A helical minibinder against an EVE domain-containing protein

The starting design was a 71-residue minibinder that laid its second and third helices against the target, an EVE domain-containing protein. Nothing here was measured: the structures and the effects on binding all came from computer prediction.

Target sequence: MSFWLAKTEPNTFSYADLERLKKDMWDGVRNFTAAKHIKNMQPSDLILIYHSGKERAIVGVAEVTSDPYPDPTSSDSRFVTVDVIPCHRLHRPVTLREIKALPAFANWELVRQSRLSVMPVSESHWQLIMKLSAQP

Starting binder sequence: SAYRYAIREGERFLRYLERKRRITRAEIRRAERYADIFDELVYDSEEAPRLQKRYAEFVARLSDLLEEAED

On binder helix 2, E32 and D36 formed salt bridges with target R115, and E40 and D44 with target R78. Binder D39 hydrogen-bonded to the target at N31 to T33, and binder Y43 rested on target F32. On helix 3, binder V59, A60 and S63 met the target at R112 to S114, while binder E67 and E70 paired with target K100 and R56, respectively. Each step made changes to the best binder so far, called the reference.

In step 1, Y43->D with Y55->Q made predicted binding much weaker. Binder Y43 had lain against target F32, K36 and R78 and hydrogen-bonded to target K39, whereas binder Y55 only grazed target N31 and T33. The variant could not be placed reliably on the target. Losing the ring at 43 seemed the likelier cause, though neither change was made alone.

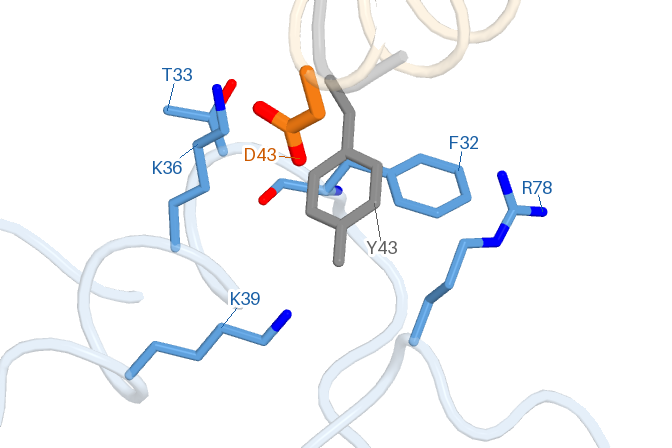
Y43->D laid onto the earlier pose near target F32, T33, K36, K39 and R78, with the old side chain gray, the new one orange and target residues blue. Only one of the repeated predictions is pictured each time, with dashes for its possible hydrogen bonds; the text counts only contacts that most of the models share.

For the E32->D and A56->S variant of step 2, the computed strength of binding persisted. The shorter acid kept the salt bridge to target R115 but no longer packed against it, while binder A35 began to. Binder S56 lost alanine's faint contact with target Q113. The starting design remained the reference.

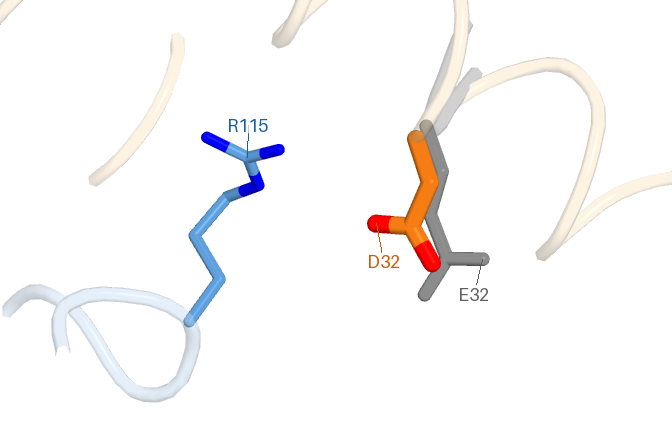
E32->D beside target R115.

Step 3 brought A35->D and A60->S, and modelled binding improved. Binder A35 had scarcely reached target R115, but aspartate lay against it and formed a salt bridge. At binder position 60, serine replaced packing against target R112 with a hydrogen bond. Both polar groups suited an arginine partner, and either could have supplied the gain. This variant became the reference.

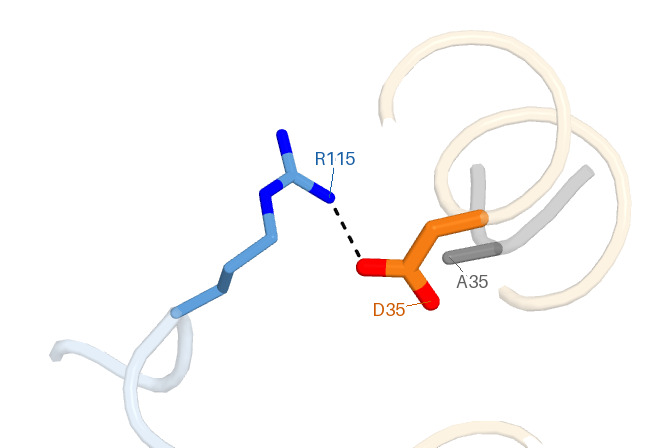
A35->D beside target R115.

In step 4, E40->V and D44->Q yielded what was predicted to be a far looser binder, with no dependable placement. Both acids had formed salt bridges with target R78, and binder E40 had also leaned on target F32. Neither replacement carried a charge, so leaving that arginine unpaired was a plausible cause.

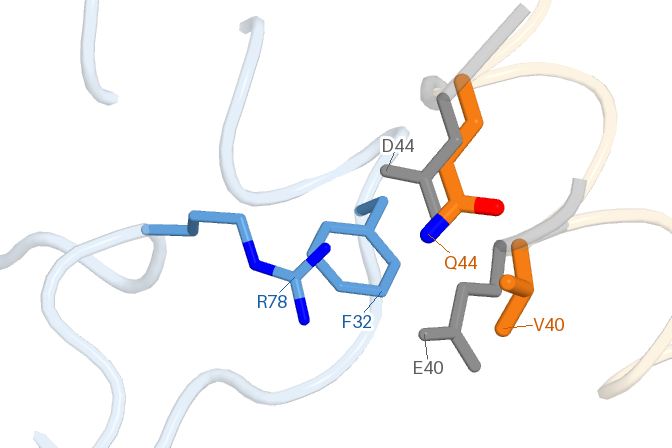
E40->V and D44->Q with target F32 and R78.

With D35->M and V59->E in step 5, the binder was expected to bind much less tightly. Methionine removed an acid that had paired with target R115, and glutamate put a charge where valine had touched target Q113. The modelled complex was too uncertain to show which change was responsible.

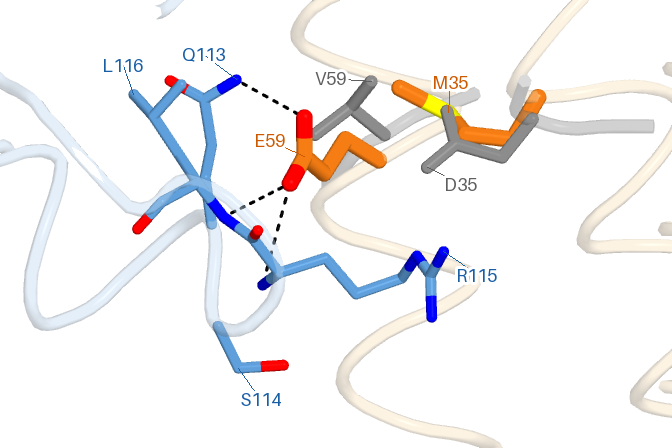
V59->E and D35->M with target Q113, S114, R115 and L116.

For D35->V and L66->V in step 6, the model expected binding to fall sharply, and it found no convincing arrangement. Both original side chains had rested against target R115, the aspartate also pairing with its charge. Valine, short, uncharged and a poor helix former, may have supported that arginine less well.

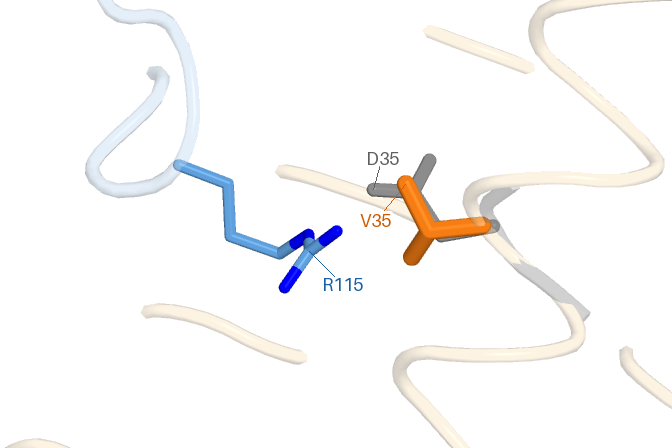
D35->V beside target R115.

In step 7, D35->W with Y43->F made predicted binding weaker and left the binder's position uncertain. Tryptophan put bulk in place of the acid facing target R115. Phenylalanine kept the ring that had met target F32 and R78, but lacked the hydroxyl for a hydrogen bond to target K39. Either difference could have mattered.

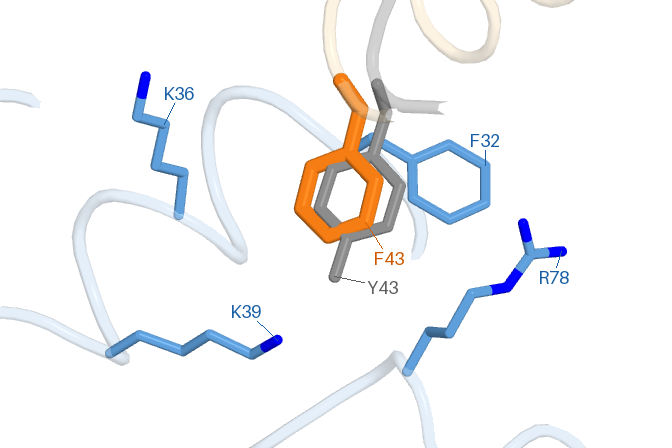
Y43->F among target F32, K36, K39 and R78.

For the Y43->R and S63->E variant of step 8, the computed strength of binding shrank greatly, and no trustworthy complex emerged. Arginine replaced the ring with a positive charge near target K39 and R78. Binder S63 had hydrogen-bonded to the target backbone at R112 and S114, a close approach that probably suited a small side chain.

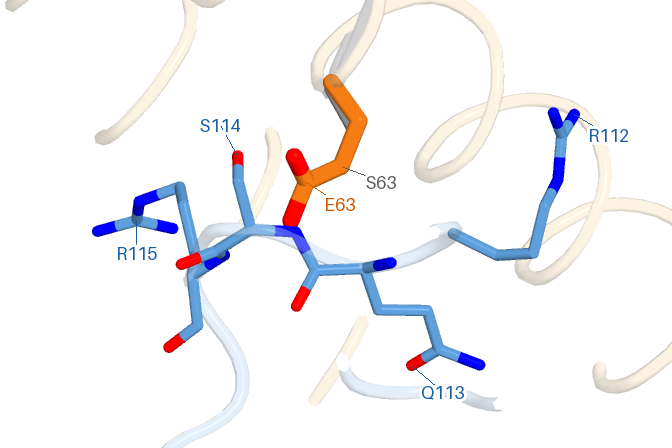
S63->E laid onto the earlier pose, with target R112, Q113, S114 and R115.

Step 9 brought D36->R and S60->E, and modelled binding worsened. Binder E60 exchanged serine's hydrogen bond for packing and a salt bridge with target R112. However, binder R36 set a positive charge beside target R115 where a salt bridge had been, and binder D35 stopped packing there. The repulsion apparently outweighed the new pairing.

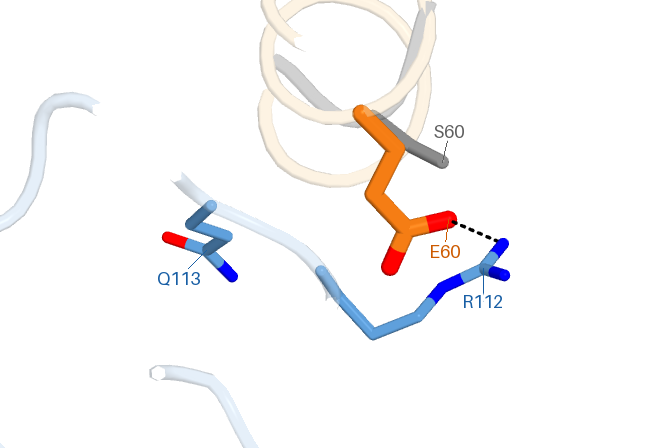
S60->E with target R112 and Q113.

In step 10, R4->E and V59->E yielded a binder predicted to be tighter, which became the reference. Position 4, on binder helix 1, had no lasting target contact either way, and binder E59 lay against target Q113 as valine had. The contacts did not explain the gain, though added negative charge may have suited this basic site. Since V59->E was also present in step 5, suspicion for that loss shifted to D35->M or the combination.

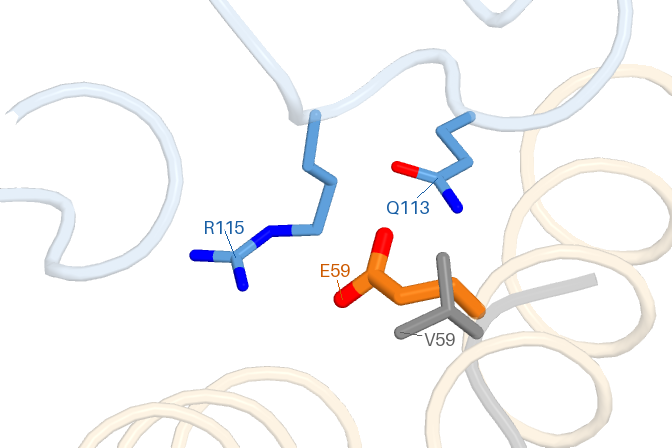
V59->E with target Q113 and R115.

With D35->H and E70->R in step 11, the binder was expected to bind far less tightly. Histidine stayed against target R115 but offered a hydrogen bond in place of a salt bridge. Binder R70 pressed on target R56, turning an attractive pair into neighboring positive charges. Both changes probably eroded the charge match.

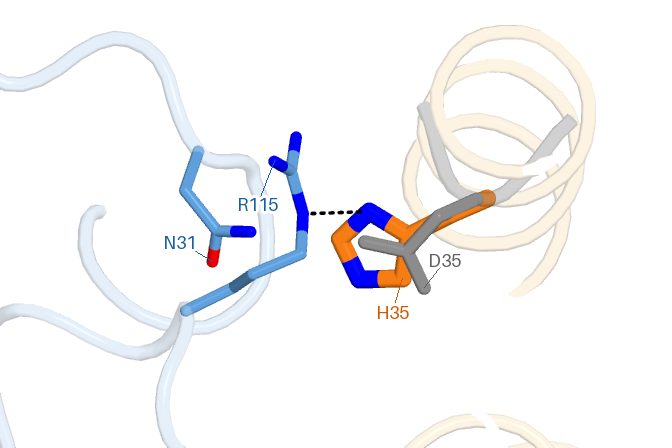
D35->H with target N31 and R115.

For E40->V and E70->K in step 12, the model expected binding to fall steeply. Valine preserved the contact with target F32 but gave up the salt bridge to target R78, and lysine brought a like charge close to target R56. The result suggested that retained packing could not make up for the lost acids.

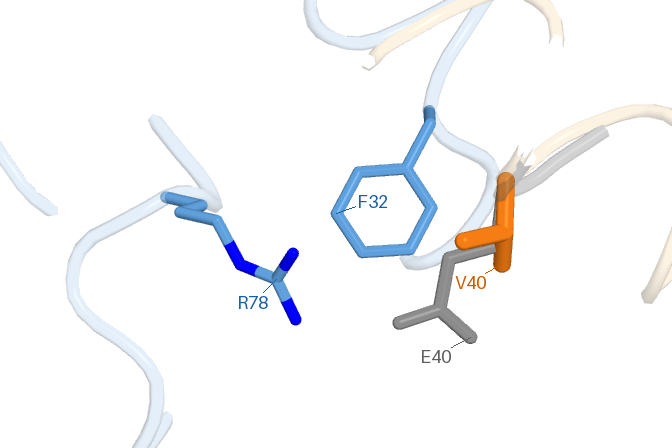
E40->V with target F32 and R78.

In step 13, D39->L with E59->H made predicted binding much weaker, with no reliable placement. Binder D39 had hydrogen-bonded to target N31 and T33 and to the backbone of target F32 and T33. Aspartate is well suited to the exposed amides at the start of a helix, and leucine could form none of these bonds. Histidine also removed the acid beside target Q113, so the blame could not be divided.

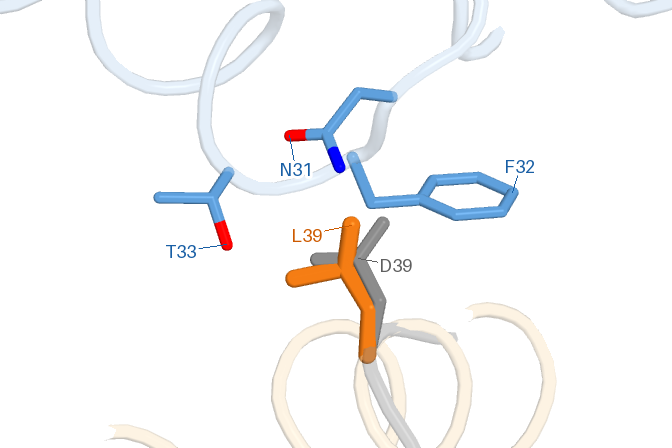
D39->L laid onto the earlier pose, with target N31, F32 and T33.

For the D35->A and E47->D variant of step 14, the computed strength of binding grew, and it became the reference. The restored alanine only brushed target R115. That arginine lost its salt bridges to binder D35 and E32 and gained one to binder E59, perhaps a better-placed partner. Binder position 47, in a loop, made no stable target contact before or after. The acid introduced in step 3 was evidently dispensable here.

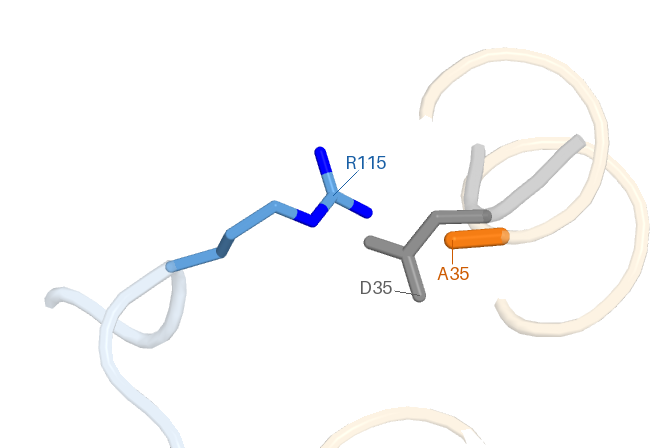
D35->A beside target R115.

Step 15 brought E32->D and A35->I, and modelled binding worsened greatly. Isoleucine packed against target R115, and binder D32 traded packing for a salt bridge to it. Despite smaller gains elsewhere, binder D36 and E59 lost their bridges to that arginine, as did binder E70 to target R56. Because E32->D had been tolerated in step 2, crowding by isoleucine was the likelier cause.

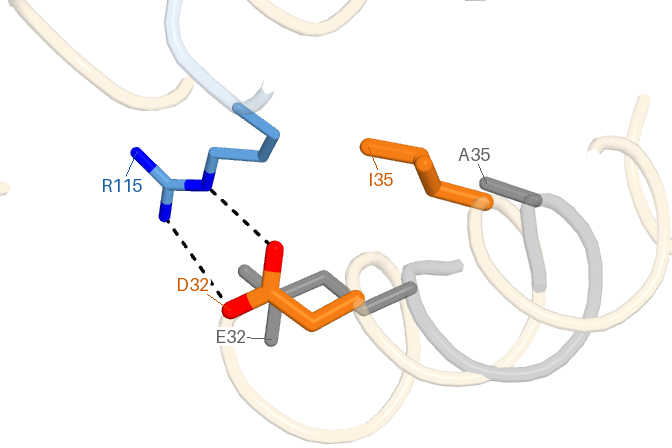
E32->D and A35->I beside target R115.

In step 16, E32->R and E70->R yielded a looser binder in the prediction. Binder R32 hardly reached target R115, against which glutamate had packed. Binder R70 faced the like charge of target R56, and binder E67 lost its salt bridge to target K100. Repulsion may have loosened the end of helix 3.

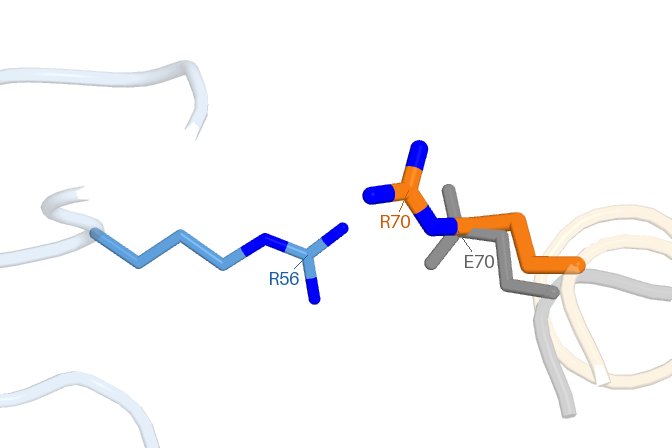
E70->R beside target R56.

With A56->N and S63->E in step 17, the binder was expected to bind much less tightly. Asparagine gained a hydrogen bond to target Q113, and binder Q52 one to target K36. Glutamate still bonded to target S114 but lost serine's bond to the backbone of target R112. Binder L66 and E70 also parted from target R115 and R56, suggesting that the longer side chain displaced the helix.

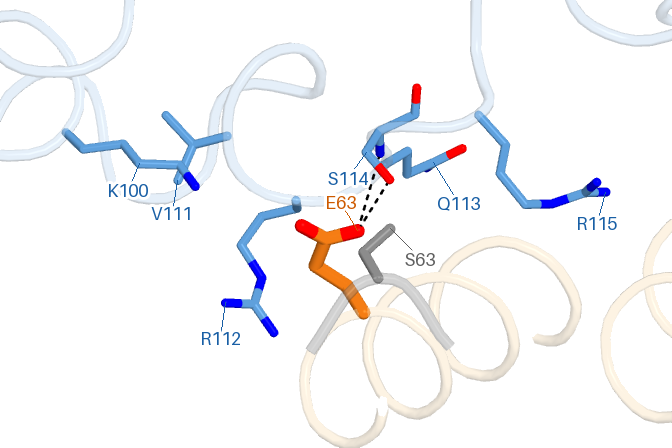
S63->E with target K100 and V111 through R115.

For A35->S and E59->F in step 18, the model expected binding to fall a long way. Phenylalanine spread over target Q113, R115 and L116, but the salt bridges from binder positions 59 and 36 to that arginine vanished, although binder E32 regained its own. Serine lost alanine's light touch on target R115. Extra packing seemed a poor exchange for the charge pairing.

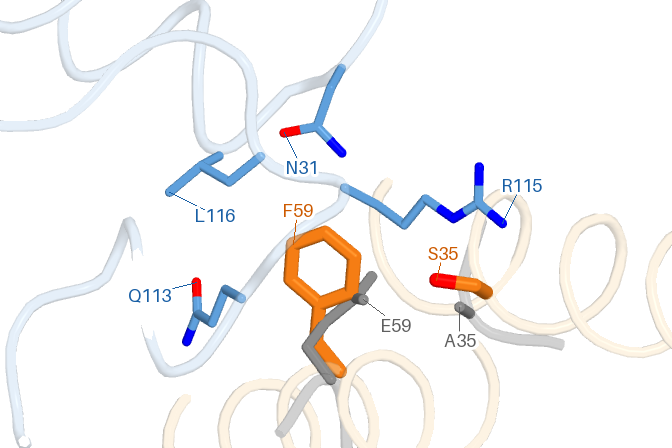
E59->F and A35->S with target N31, Q113, R115 and L116.

The best design overall was the reference from step 14, predicted to bind far better than the start. It carried R4->E, E47->D, V59->E and A60->S, with position 35 back at alanine.

Final binder sequence: SAYEYAIREGERFLRYLERKRRITRAEIRRAERYADIFDELVYDSEDAPRLQKRYAEFESRLSDLLEEAED

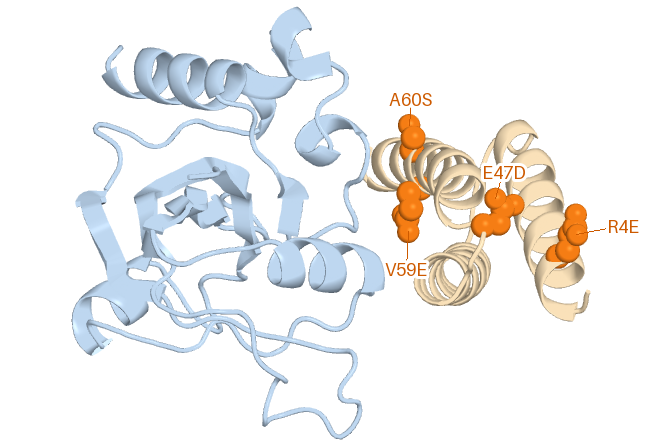
The final complex, with the target pale blue, the binder pale orange and side chains that differ from the start as orange spheres.

Overall, the predictions favored an acidic binder face matched to the target's basic residues: binder D36 and E59 for target R115, binder E40 and D44 for target R78, binder E67 for target K100, and binder E70 for target R56. Around target R115, they favored packing from binder E32 and L66, with alanine or aspartate at binder position 35.

The favored design also kept an aspartate at binder position 39 for target N31 to T33, and a tyrosine at 43 for target F32, K39 and R78. Small serines at binder positions 60 and 63 supplied hydrogen bonds to target R112 and S114.

Because changes came in pairs, each single preference remained an inference. With that caution, the predictions argued against positive charge at binder positions 32, 36, 43 and 70, larger side chains at 35 and 63, and hydrophobic replacements for the acids at 39, 40 and 59. New contacts were of little predicted value when the change also cost the binder salt bridges that it did not replace.